The binder covers a mostly helical face of the flagellar protein FliT from Paenibacillus, where hydrophobic patches lie between charged side chains. It is a 67-residue minibinder that makes most of its contacts through its second helix. The structures and binding effects described here come from computation, not measurement.

Target sequence: MELIENLFQQLINKSEDLLRIFKTPPLPEDFNEVDHLFASRDELLEQLEQHLQRTAEVKQFTHIYNAWQTIELELRTIVQNTMQELDLKVKAAKNLHSQAQTNSNKYDSYLKQMPYGAFLDKKR

Starting binder: MSKEEKREKARKELKAAAEAEVEAVDAIEEDEDPLAKKLKKFPKRYLLASWVIELIGPLLEDEFDDN

Computed backbone of the complex, before any changes:
């Protein structure tokens, strides 16, 4: 079925575009392109969910799903690294104001929810 | 529980988890530092869609089937 495969291919393309933007610093001053890419990705994800629910033989799409997931894991790594940077900046600022009350571990919970294997360089 | 009911339960749970993650990002206090504001936007925008992303794998594995 070409529709679901086409949706996966479009997801791959949008995710690669996002990766390219964030791998090529500096980040754009205007986030309009990023916002458009995410909005397109959101729509593709909703369509994919709906069609997969209605499709009886979904295992045939495992290969292209895995290809998309490889790219998605890199995006997830960028998200986790960004959250870690923000957490470090907040902790540095709070050394002047408040104690370890921010040890609520909210940020640690986010890091633990992401697959740790996505951070590991396979060369190591 | 029917296949549709299992799927809707998973959808609600994943959506609630994603909303909690967004709230945690919003709780990261930042000064008016432009770099911090820019850095915050990407994780937040990504997390808003994460609940749907987490549904795709189970749908491919037919995890909601009552075998």

All mutations are in the binder. Each mutant is compared with the parent sequence, meaning the best design up to that point.

When P43->I/L59->E is applied, contact with the target should strengthen. Both sites are in helix 2. I43 keeps proline's contacts with target T82 and M83 and adds V79, and isoleucine plausibly suits both this greasy patch and the helix. E59 still touches target L52 but brings a like charge near target E49. The pose shifts, and neither mutation can be credited alone. This becomes the parent sequence.

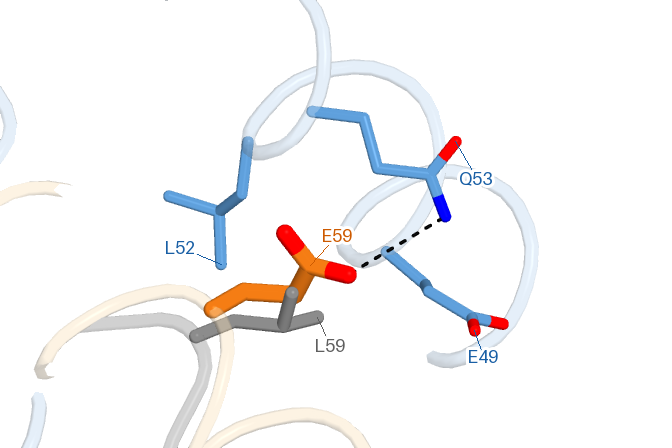
L59->E beside target E49, L52 and Q53, with the old side chain gray, the new one orange and target residues blue. The close-ups each come from a single predicted structure, whose polar contacts are dashed; the discussion ignores those that don't recur across predictions.

For L60->M, the prediction is essentially no effect on binding. Near the end of helix 2, leucine rests against target L52, V58 and Y65. Methionine also reaches target F8 and F61, but binder I56 loses F8, which may offset the gain. The parent keeps leucine.

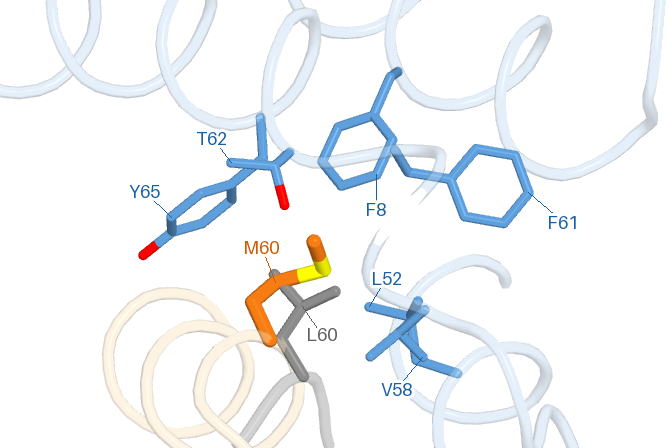
L60->M among target F8, L52, V58, F61 and Y65.

The E63->L variant looks, in the model, like a far worse binder than the parent. E63 lies in the loop after helix 2 with no lasting target contact, yet the mutant cannot be placed reliably on FliT. The contacts do not explain this.

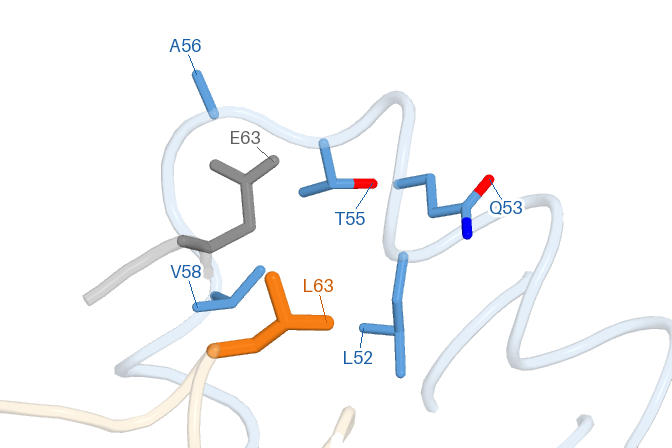
E63->L near target L52, Q53 and V58.

What Y46->I/F64->R is predicted to do to binding is weaken it greatly, leaving the pose uncertain. Y46, in helix 2, lies against target F38, L75, R76 and V79, while loop residue F64 has no steady partner. Isoleucine may be too small to replace the ring, though the two mutations are not separated.

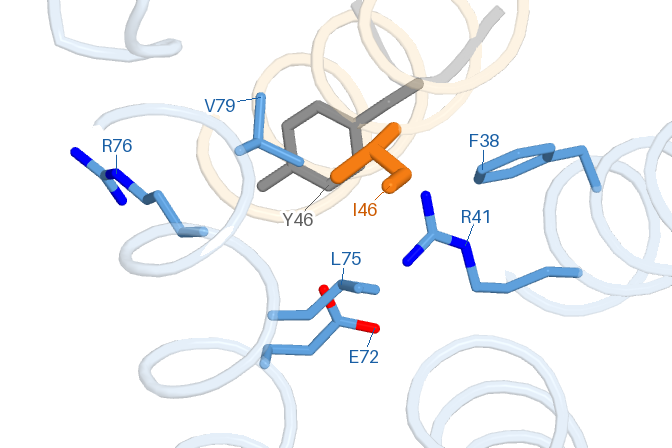
Y46->I overlaid on the parent's pose, with target F38, L75, R76 and V79.

If E54->T is made, binding is predicted to be far poorer. The helix 2 glutamate touches target Y116, and with threonine no dependable complex emerges. A short, branched side chain may lose that reach and fit the helix less well.

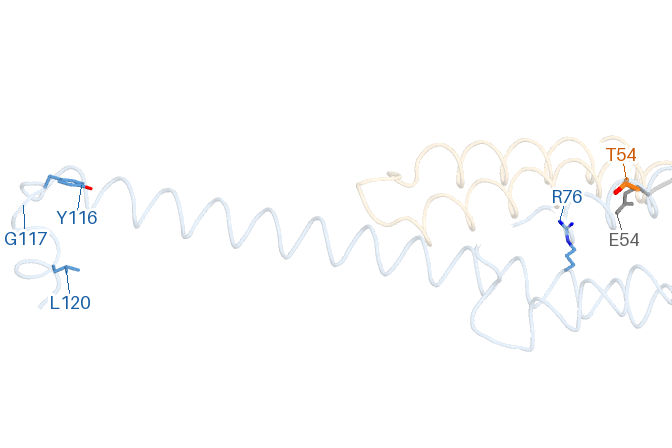
E54->T with target R76 and Y116.

When E63->V is applied, binding is expected to weaken. Neither side chain holds a contact from this loop position, though binder I56 loses target F8. As with leucine, replacing an exposed charge with a hydrophobic group may be the trouble.

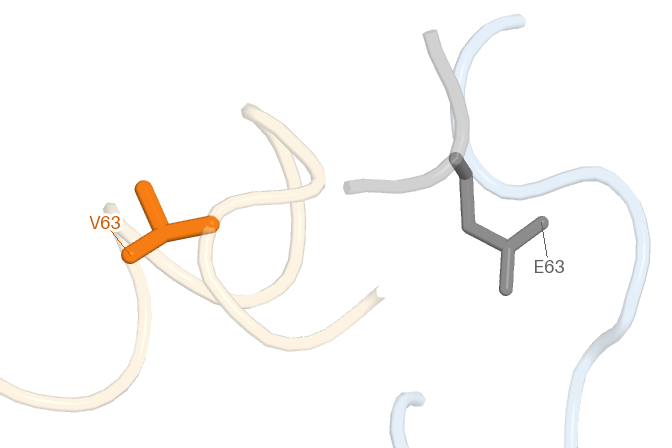
E63->V with the old binder overlaid on the new pose and no target residue close enough to draw.

L55->E/F64->A is computed to be strongly unfavorable, with no settled binding mode. L55, in helix 2, only grazes target E49, so glutamate there could be repelled. Removing the F64 ring might instead disturb the binder itself, and either mutation could be responsible.

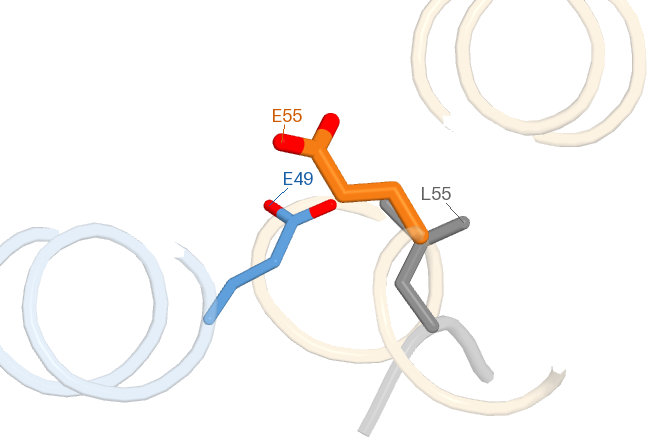
L55->E overlaid on the parent's pose, beside target E49.

The E63->Y variant looks like a far worse binder in the prediction, and its position on FliT is unclear. An aromatic ring does no better than the aliphatic replacements. This loop seems to prefer glutamate for reasons that direct contacts do not reveal.

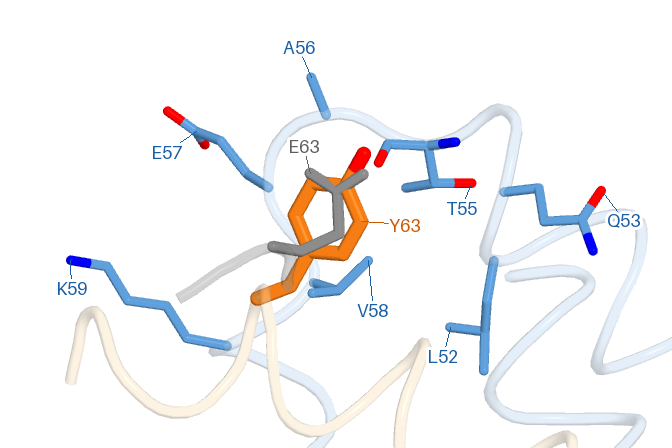
E63->Y overlaid on the parent's pose, near target Q53, V58 and K59.

A24->E/Y46->D sharply weakens predicted binding and gives no trustworthy pose. A24, in helix 1, has no steady contact. Aspartate at 46 puts a small charged group where the ring met target F38, L75 and V79. Loss of that ring is a plausible cause, shared with the isoleucine mutant, but E24 may contribute.

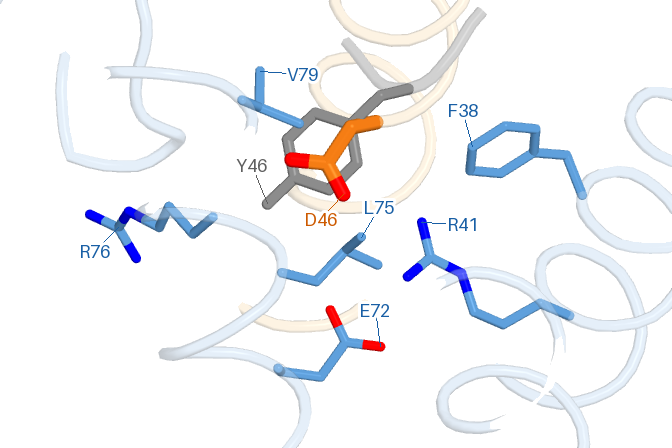
Y46->D overlaid on the parent's pose, with target F38, L75, R76 and V79.

If K12->R/K41->E is made, modelled binding is comparable. Position 12, in helix 1, stays out of contact. In helix 2, K41 leans on target F31, which glutamate only brushes. Binder K38 moves its backbone hydrogen bond from target L27 to target E29, suggesting that this edge can adjust. The parent is unchanged.

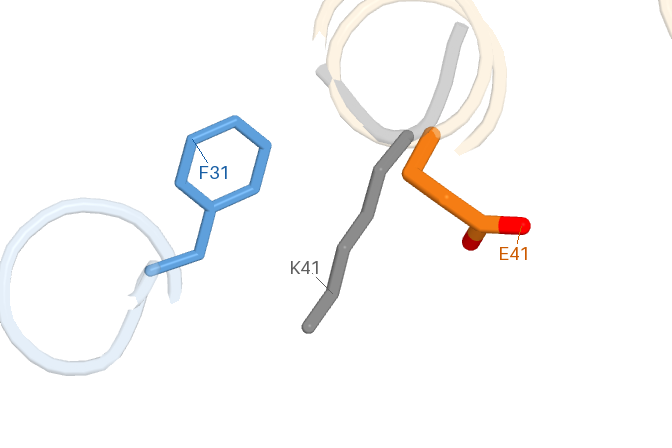
K41->E beside target F31.

When A24->R is applied, contact with the target should strengthen. Alanine has no steady partner, whereas arginine reaches from helix 1 to form a salt bridge with target D87. Binder I56 also gains target L45. The long, positive side chain probably benefits from an acid that alanine cannot reach, and it is carried forward.

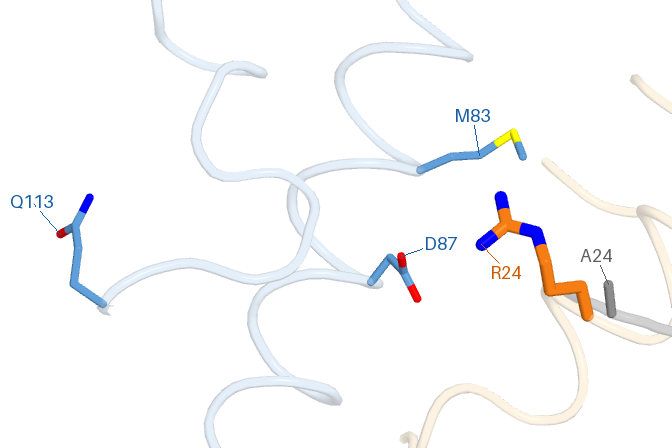
A24->R with target M83, D87 and Q113.

F42->L is predicted to be unfavorable. In helix 2, phenylalanine nestles among target F22, F31, V34 and F38. Leucine gains target L27 but loses F38, and binder K38 loses its hydrogen bond to the L27 backbone. This aromatic pocket appears better filled by a ring.

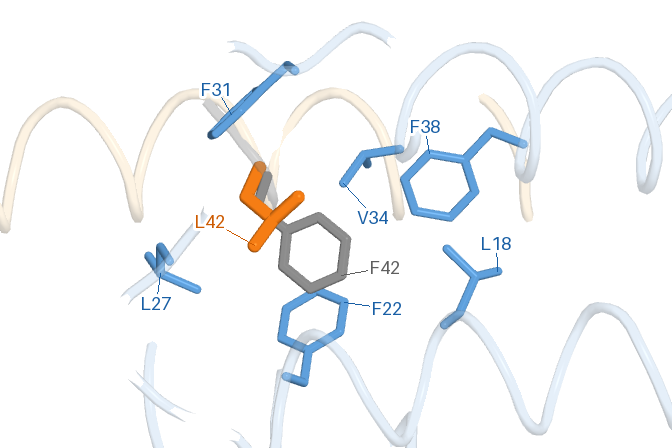
F42->L among target F22, L27, F31, V34 and F38.

The K41->F/L60->M variant is modelled as a far worse binder, without a reliable placement. The residues it replaces touch target F31 and the target L52, V58 and Y65 patch, respectively. Methionine alone was neutral in an earlier parent, which casts suspicion on phenylalanine at 41 without isolating it.

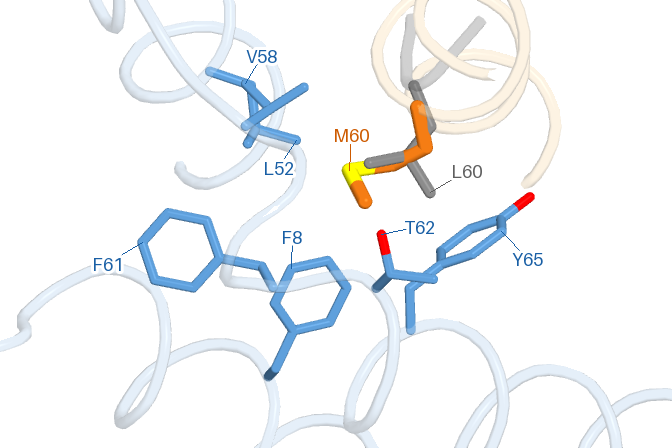
L60->M with target F8, L52, V58, F61 and Y65.

What E8->K/V52->T does to predicted binding is strengthen it greatly. Position 8, in helix 1, has no steady contact before or after. In helix 2, valine touches target L45, while the similarly sized threonine hydrogen-bonds to target D42. Binder I53 and the backbone of binder A49 also engage target R41. A hydroxyl seems suited to this charged stretch, although K8 may help through overall charge. Both mutations enter the parent sequence.

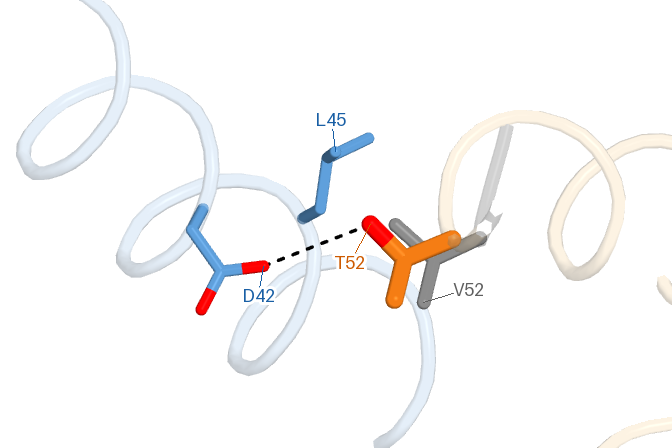
V52->T beside target D42 and L45.

If R45->K/L60->M is made, computed binding is far poorer and the pose is in doubt. R45, in helix 2, lies against target F31 and forms a salt bridge with target D35. L60 now adds a backbone hydrogen bond with target K59 to its hydrophobic contacts. Both swaps are conservative, and their effects cannot be separated.

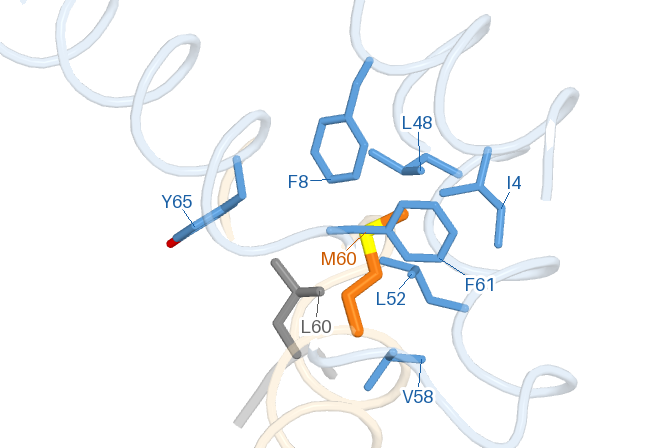
L60->M overlaid on the parent's pose, with target F8, L52, V58 and Y65.

When K38->V/F42->R is applied, binding should weaken severely, with no well-defined complex. Binder K38, in helix 2, bonds to the target L27 backbone and pairs with target E29, and valine's side chain can do neither. Arginine at 42 would bring charge into the pocket of target F22, F31 and V34. Either could account for the loss.

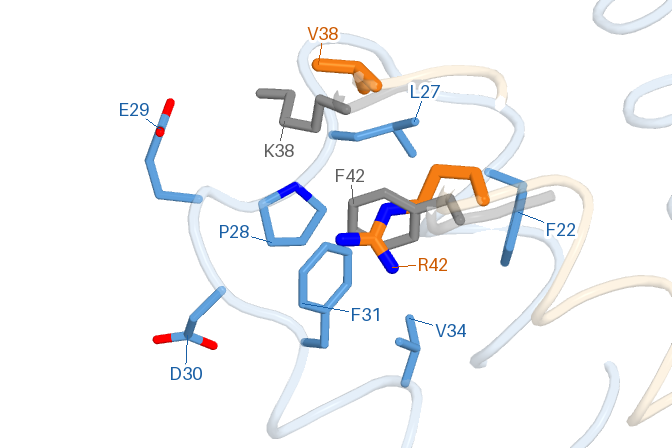
K38->V/F42->R overlaid on the parent's pose, with target F22, L27, E29, F31 and V34.

R45->K/G57->K is predicted to be strongly unfavorable. K45 keeps target F31 and the D35 salt bridge and adds F38, while position 57, also in helix 2, skims target Y65 before and after. However, the pose shifts, binder S50 loses its hydrogen bond to target R41, and binder L60 leaves target V58. Keeping a salt bridge is apparently not enough, though neither lysine can be blamed alone.

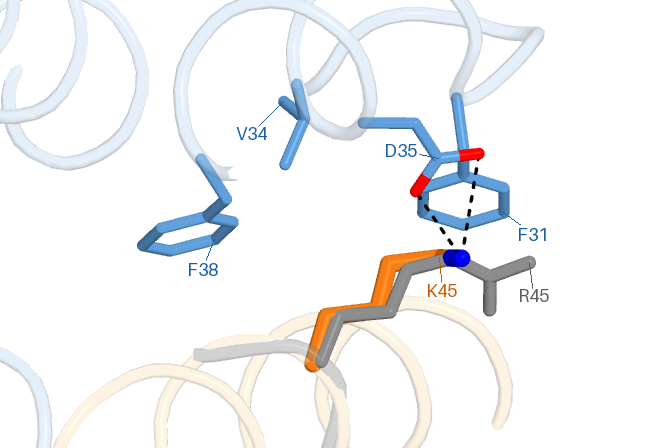
R45->K with target F31, V34, D35 and F38.

The best design overall carries E8->K/A24->R/P43->I/V52->T/L59->E. It is predicted to bind far better than the starting binder, with a confidently modelled interface.

Final binder: MSKEEKRKKARKELKAAAEAEVERVDAIEEDEDPLAKKLKKFIKRYLLASWTIELIGPELEDEFDDN

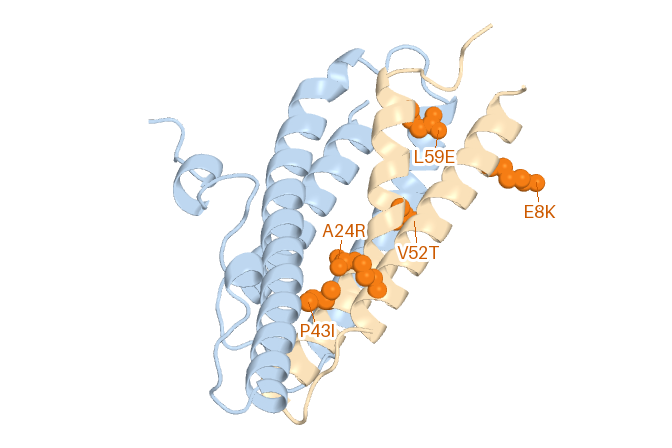
The final complex, with the target pale blue, the binder pale orange and side chains that differ from the start as orange spheres.

The predictions favor a helix that matches FliT's alternating greasy and charged patches. Aromatic rings suit binder 42, against target F22, F31 and V34, and binder 46, against target F38, L75 and V79. Aliphatic side chains suit binder 43, by target V79 and M83, and binder 56 and 60, around target L52 and Y65.

The favored polar contacts pair binder K38 with target E29, binder R45 with target D35, and binder E54 with target R76. Small hydroxyl side chains at binder 50 and 52 meet target R41 and D42. Arginine is favored at binder 24, although its bridge to target D87 does not persist in the final model.

The predictions argue against shrinking or charging the aromatic anchors, threonine at binder 54, and hydrophobic replacements for binder E63. Mutants that replace binder R45 or F64 also fare badly, though always alongside another mutation.